The target was a STAS/SEC14 domain-containing protein from Arthrobacter.

Target sequence: MGRVAGAVDAAAADISRSGDGIISVDLPRGAAFTDEVAVSTSSQLQVLSGGRPCRVLMRLKGVASISRMARSMLGRQTNASAIALVGESPVDRVIANFVLGAEPSDCPVRYFDSEPQALEWLERDNAA

Starting nanobody, numbered sequentially rather than by an antibody scheme: QVQLQESGGGLVQPGGSLRLSCAASGDVSSILIMGWYRQSPGKQRELVATIISNGKAYHVYSVKGRFTISRENAKNAWYLQMNSLKPEDTGVYYCHALVRGGPTSWGQGTQVTVSS

Here is the predicted structure of the unmutated complex.
């Protein structure tokens, strides 16, 4: 299991807000999405959204693993109103399925292998 | 559970400074994210800043450069240093804790009034 070799330090996700109000989260390649990264991501989402409901696009790009707490926080301890998970590889899909099989979330969470389709879905889900 | 109590609010002139304190008790080790929110008259409560257990802090754009959230580990206390205060900063300030697996906790609020 050599995807994470040595001390791949947890890096904060790169988080930005688009002009249409969607918040994008870019996860580092090869990193584990640890408890600490999840807490940092949740905190940054809260700041960018002002503590209000927000639509989230999360890009998975070779993330090695996701902790149980990160999985649990994704849909329940953020202010997300919808979360689109976007991946490009079979490993990304496995990670996404692990997230999707978790405890019920407080908002819709879906996996896409196409960012345009994810964005279109997020636009449809912007109602209350 | 976690109990939170704010202090340090008051009346201050525009351009002045205040330091708000938030003391936590109970299961403090379960706190993942501490935050400060404020509620201006007639408006919804809004986030001001957050800080996580490793000390990393995030501030909303409207207060960046003027407000600083911080933690004093030895005292289980969190602070909001507010400088260059403006009338629009007037409101009730609440500390807030997101806890591991549990419901969030709120303090009672402390009033900040910025007026000449």
């Amino acid at each position: 299991m050599g995807r994470v070799a040595g001390a791949v330090d947890a890096a904060a996700a790169d988080i930005s807000r688009s002009g249409d109000g969607i918040i994008s989260v870019d996860l580092p390649r090869g990193a584990a999405f640890t408890d600490e990264v999840a807490v940092s991501t949740s905190s940054q989402l809260q700041v960018l959204s002002g503590g209000r409901p927000c639509r989230v696009l999360m890009r998975l790009k070779g993330v090695a693993s996701i902790s149980r707490m990160a999985r649990s926080m994704l849909g329940r301890q953020t202010n997300a109103s919808a979360i689109a998970l976007v991946g490009e590889s079979p490993v990304d899909r496995v990670i996404a399925n692990f997230v999707l099989g978790a405890e019920p979330s407080d908002c819709p969470v879906r996996y896409f292998d196409s960012e345009p389709q994810a964005l279109e879905w997020l636009e449809r889900d912007n109602a209350a | 559970q976690v109990q939170l109590q704010e202090s340090g609010g008051g009346l201050v002139q525009p351009g002045g400074s205040l330091r708000l304190s938030c003391a936590a008790s109970g299961d403090v080790s379960s706190i993942l994210i501490m935050g400060w929110y404020r509620q201006s008259p007639g408006k919804q409560r809004e986030l001001v800043a957050t800080i996580i257990s490793n000390g990393k802090a995030y501030h909303v754009y409207s207060v960046k450069g003027r407000f600083t959230i911080s933690r004093e580990n030895a005292k289980n206390a969190w602070y909001l240093q507010m400088n260059s205060l403006k009338p629009e900063d007037t409101g009730v300030y609440y500390c807030h804790a997101l806890v591991r697996g549990g419901p969030t906790s709120w303090g009672q609020g402390t009033q900040v009034t910025v007026s000449s």

All structures and binding changes here came from a model's predictions of the interface, not from measurements.

The first step, T50S+G101I, lowered predicted affinity. In the binder's CDR2, serine kept threonine's hydrogen bond to target S43 but lacked its methyl group. In CDR3, G101 had grazed target Q77, while isoleucine grazed R76, which gained a hydrogen bond from the binder's R100 backbone. Losing the methyl or glycine's flexibility could have been responsible.

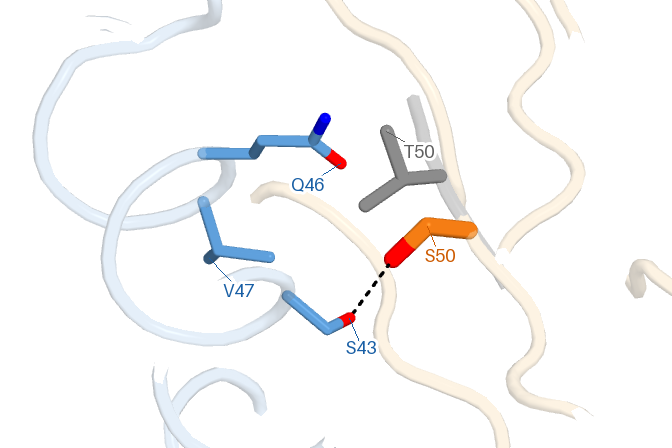
T50S near target S43, Q46 and V47, with the old side chain gray, the new one orange and target residues blue. Here and below, any dashes link polar atoms that lie close in one sampled model; the discussion ignores those that don't recur across predictions.

L98Q left predicted affinity about the same. This CDR3 leucine had rested against target Q77, whereas glutamine hydrogen-bonded to target Q46. Binder L47 and R100 lost their packing with target G50 and M69, respectively, perhaps offsetting the new bond. The starting sequence remained the best design so far.

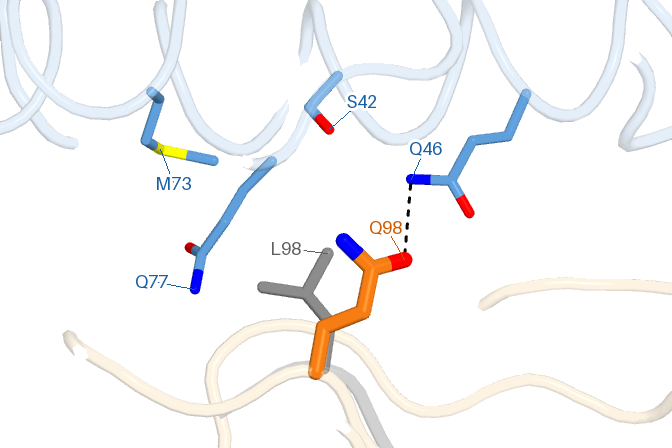
L98Q with target S42, Q46, M73 and Q77.

I33V was strongly disfavored by the calculation. The CDR1 isoleucine had sat against V39, S42 and S43 on a target helix, and with valine the model could not place the binder reliably. Valine is just one carbon shorter, which suggests that this patch needed isoleucine's full reach.

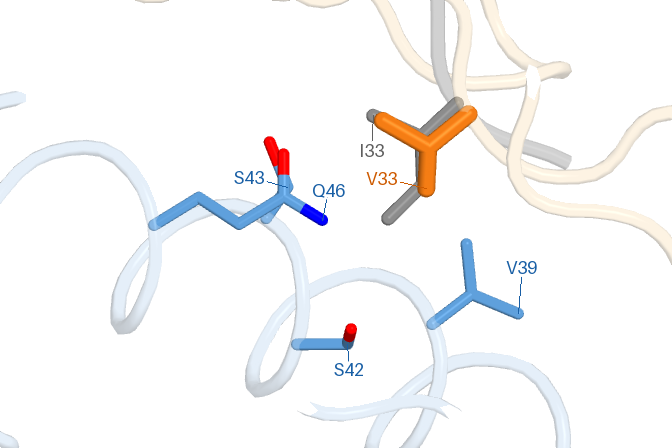
I33V beside target V39, S42, S43 and Q46.

With Y58R+L98F, predicted affinity hardly moved. The CDR2 tyrosine had hydrogen-bonded to target S40 and lain along S43, Q44 and V47. Arginine, also long with a polar tip, covered the same stretch and hydrogen-bonded to both serines. Phenylalanine at 98 met target M73 instead of Q77, and the binder's V99 backbone lost its bond to Q77. Neither change was kept.

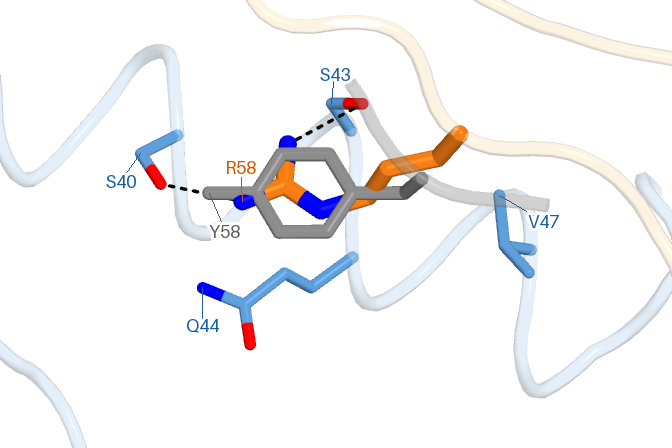
Y58R along target S40, S43, Q44 and V47.

The calculation disfavored L32M. Both side chains at this CDR1 position contacted target V39 and M69, so the contacts did not explain the drop. Branched leucine may have suited this hydrophobic spot better than the more flexible methionine.

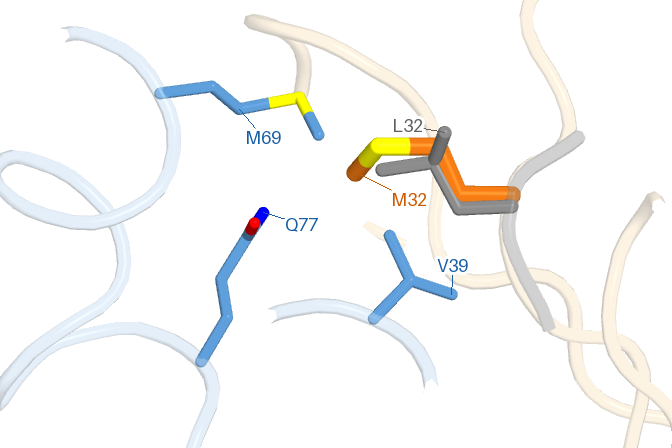
L32M near target V39, M69 and Q77.

Predicted affinity also fell with R100N. The CDR3 arginine had leaned on target M69, which asparagine only brushed. A short polar side chain probably offered methionine too little nonpolar surface.

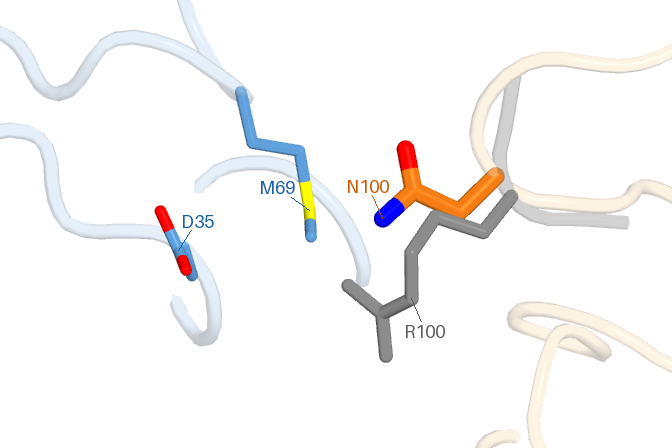
R100N with target D35 and M69.

H59R+L98H gave much lower predicted affinity and no dependable bound structure. H59 in CDR2 had been only at the edge of target V47, while L98 had contacted target Q77. Either the added charge at 59 or the polar ring at 98 could have been at fault, although polar glutamine had been tolerated at 98.

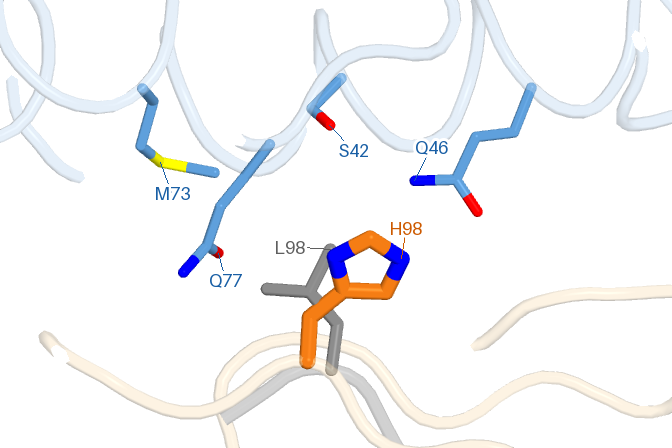
L98H among target S42, Q46, M73 and Q77.

T50M+Y58L was heavily disfavored, and the binder's placement became uncertain. The pair removed the CDR2 hydroxyls that had bonded to target S43 and S40. Methionine's extra length may also have crowded the helix, but this step could not separate the effects.

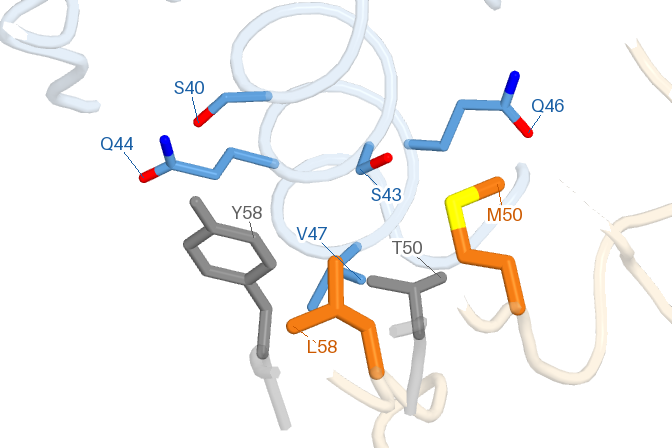
Y58L and T50M facing target S40, S43, Q44, Q46 and V47.

For L98G+G102R, predicted affinity dropped sharply, with no trustworthy complex to inspect. Both CDR3 positions had bordered target Q77, L98 closely and G102 only lightly. Deleting one side chain while adding a large charged one may have reshaped the loop.

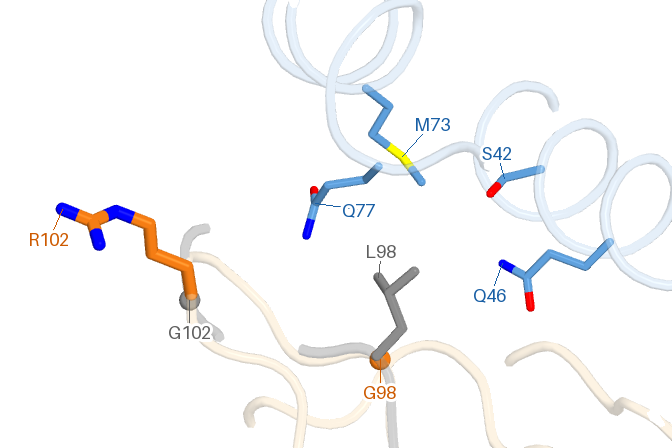
L98G and G102R, laid onto the earlier design's pose, with target S42, Q46, M73 and Q77.

The calculation strongly disfavored Y58L+P103G and found no convincing binding arrangement. Leucine could not make tyrosine's hydrogen bond to target S40. P103 in CDR3 had no consistent target contact, so any cost of replacing it was probably indirect, perhaps through a looser loop.

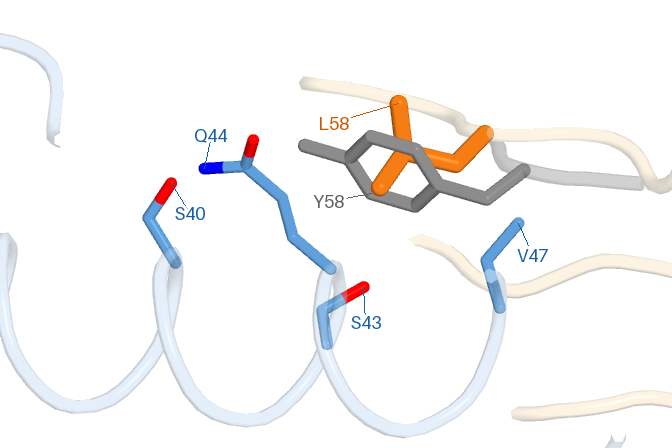
Y58L beside target S40, S43, Q44 and V47.

L32M+R100G brought a steep fall in predicted affinity and left the complex poorly defined. Both original residues had contacted target M69. Since L32M alone had cost less, removing the side chain at 100 probably added to the damage.

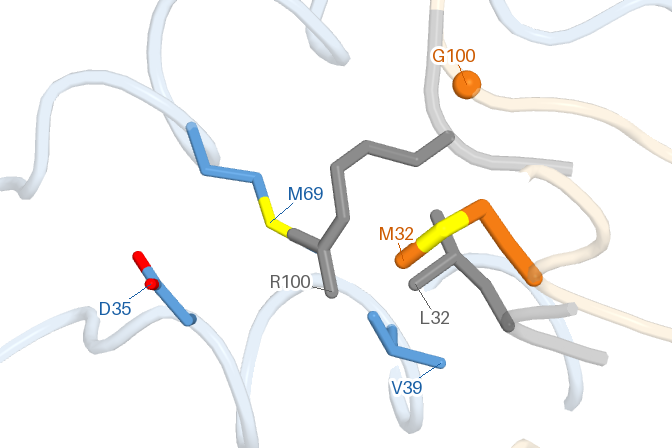
L32M and R100G around target D35, V39 and M69.

Predicted affinity was far lower for L32V+Y58P too, again without a reliable structure. Valine shortened the side chain that had reached target V39 and M69. Proline removed tyrosine's contacts along the target helix and may have distorted the binder's backbone.

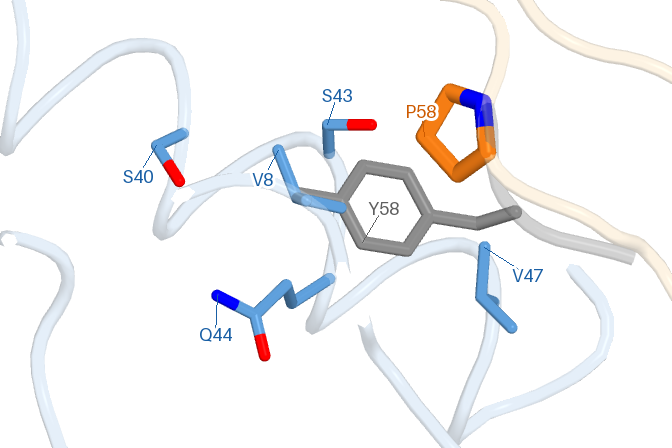
Y58P with target V8, S40, S43, Q44 and V47.

Y58E+G102S was neither favored nor disfavored by the calculation. Glutamate retained only the contact with target V47, and serine, like glycine before it, just skimmed target Q77. Unless serine compensated in some unseen way, tyrosine's broad contacts mattered less than they appeared to.

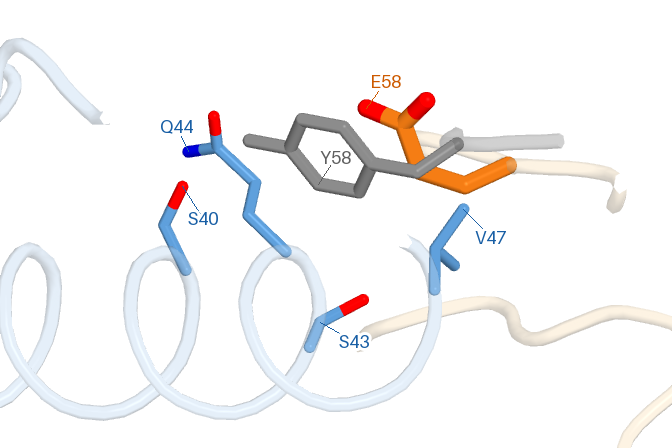
Y58E near target S40, S43, Q44 and V47.

L98I made essentially no difference to predicted affinity. Isoleucine, similar in size and hydrophobicity, took over leucine's contact with target Q77. The binder's G102 backbone gained a hydrogen bond to Q77, but the change was not carried forward.

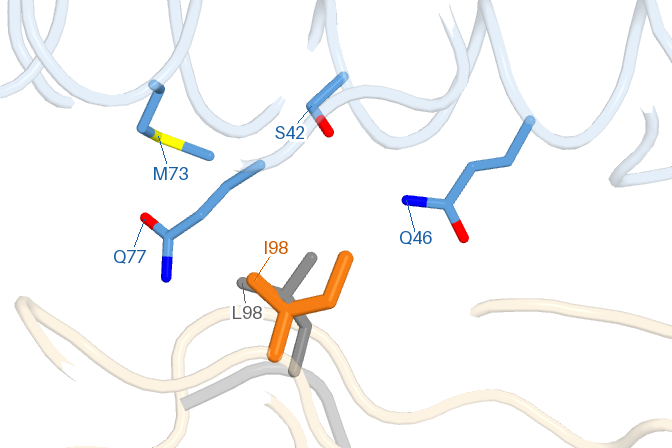
L98I with target S42, Q46, M73 and Q77.

On its own, Y58L lowered predicted affinity. Leucine still lay against target S43, Q44 and V47 but lost the bond to S40, while the binder's G102 backbone gained one to target Q77. Glutamate had also lacked the S40 bond, so the trouble may instead have been a wholly nonpolar side chain on a largely polar patch. The larger drops with Y58L in pairs suggested that T50M and P103G had carried costs of their own. The starting sequence was still the best design so far.

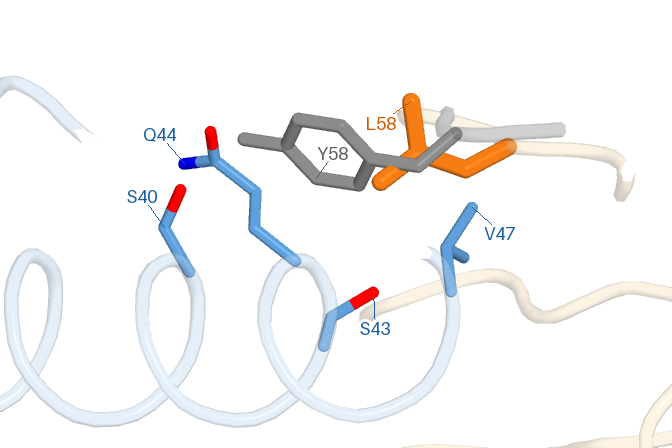
Y58L alone against target S40, S43, Q44 and V47.

R100F+G102V was favored by the calculation and became the best design so far. Where arginine had reached only target M69, phenylalanine spread across M69, S72 and M73. Valine at 102 stayed at the fringe of target Q77. Aromatic rings sit well against methionines, making F100 the likelier contributor, though neither change was tested alone.

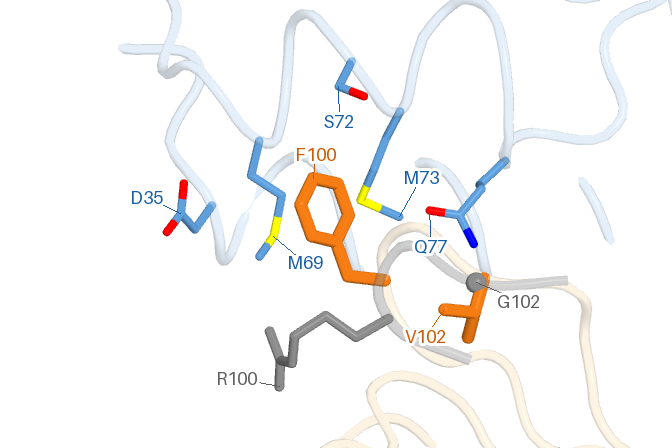
R100F and G102V with target D35, M69, S72, M73 and Q77.

Added to that design, Y58G raised predicted affinity and was kept. Glycine gave up tyrosine's contacts apart from a faint one with target V47. In the binder's framework, Y37 gained a hydrogen bond to target Q46, while Q44 lost contact with target R52. Removing the ring may have let the binder settle differently against the helix, though the contacts alone did not establish that.

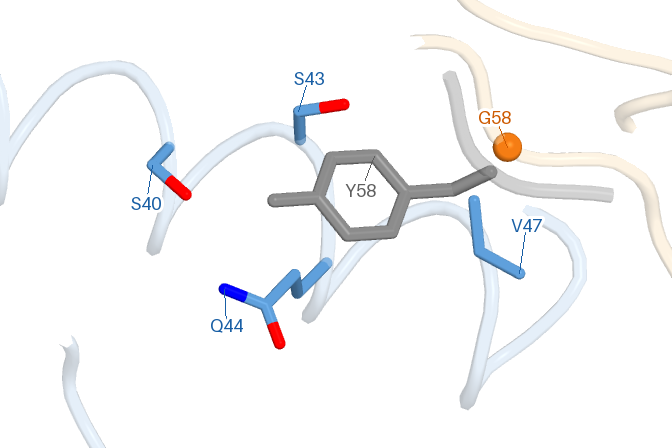
Y58G beside target S40, S43, Q44 and V47.

The best design overall carried Y58G+R100F+G102V. Its predicted affinity was much higher than the starting nanobody's, and its modelled interface was moderately confident.

Final sequence: QVQLQESGGGLVQPGGSLRLSCAASGDVSSILIMGWYRQSPGKQRELVATIISNGKAGHVYSVKGRFTISRENAKNAWYLQMNSLKPEDTGVYYCHALVFGVPTSWGQGTQVTVSS

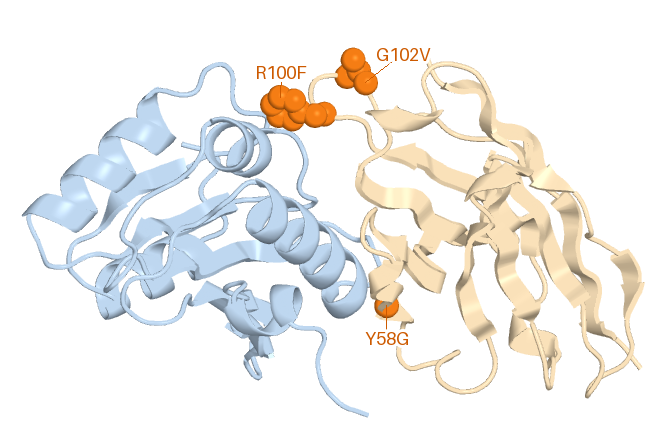
The whole final complex, with the target pale blue, the binder pale orange and side chains that differ from the start as orange spheres.

Against this target, the predictions favored branched hydrophobic side chains along the helix bearing V39 and S43. Binder I33 covered V39, S42 and S43, L32 bridged V39 and M69, and I52, which was never varied, met V39 and S40. Binder T50 supplied a compact hydrogen-bonding partner for S43. Framework Y37 and L47, also untested, engaged target Q46, with L47 extending to V47 and G50.

In CDR3, the predictions favored an aromatic residue at 100 over the target's M69, S72 and M73, at least alongside V102. Target Q77 was held by backbone hydrogen bonds from binder V99, G101 and V102, so loop shape probably mattered as well. Position 98 accepted leucine, isoleucine or glutamine. Position 58 did best as glycine in the design carrying F100 and V102, despite giving up tyrosine's contacts.

The changes to avoid, by these predictions, were shortening I33, or putting methionine at 32, leucine at 58 or asparagine at 100. With less certainty, since they appeared only in pairs, the calculation also argued against replacing T50, introducing proline at 58, or placing glycine at 98, 100 or 103.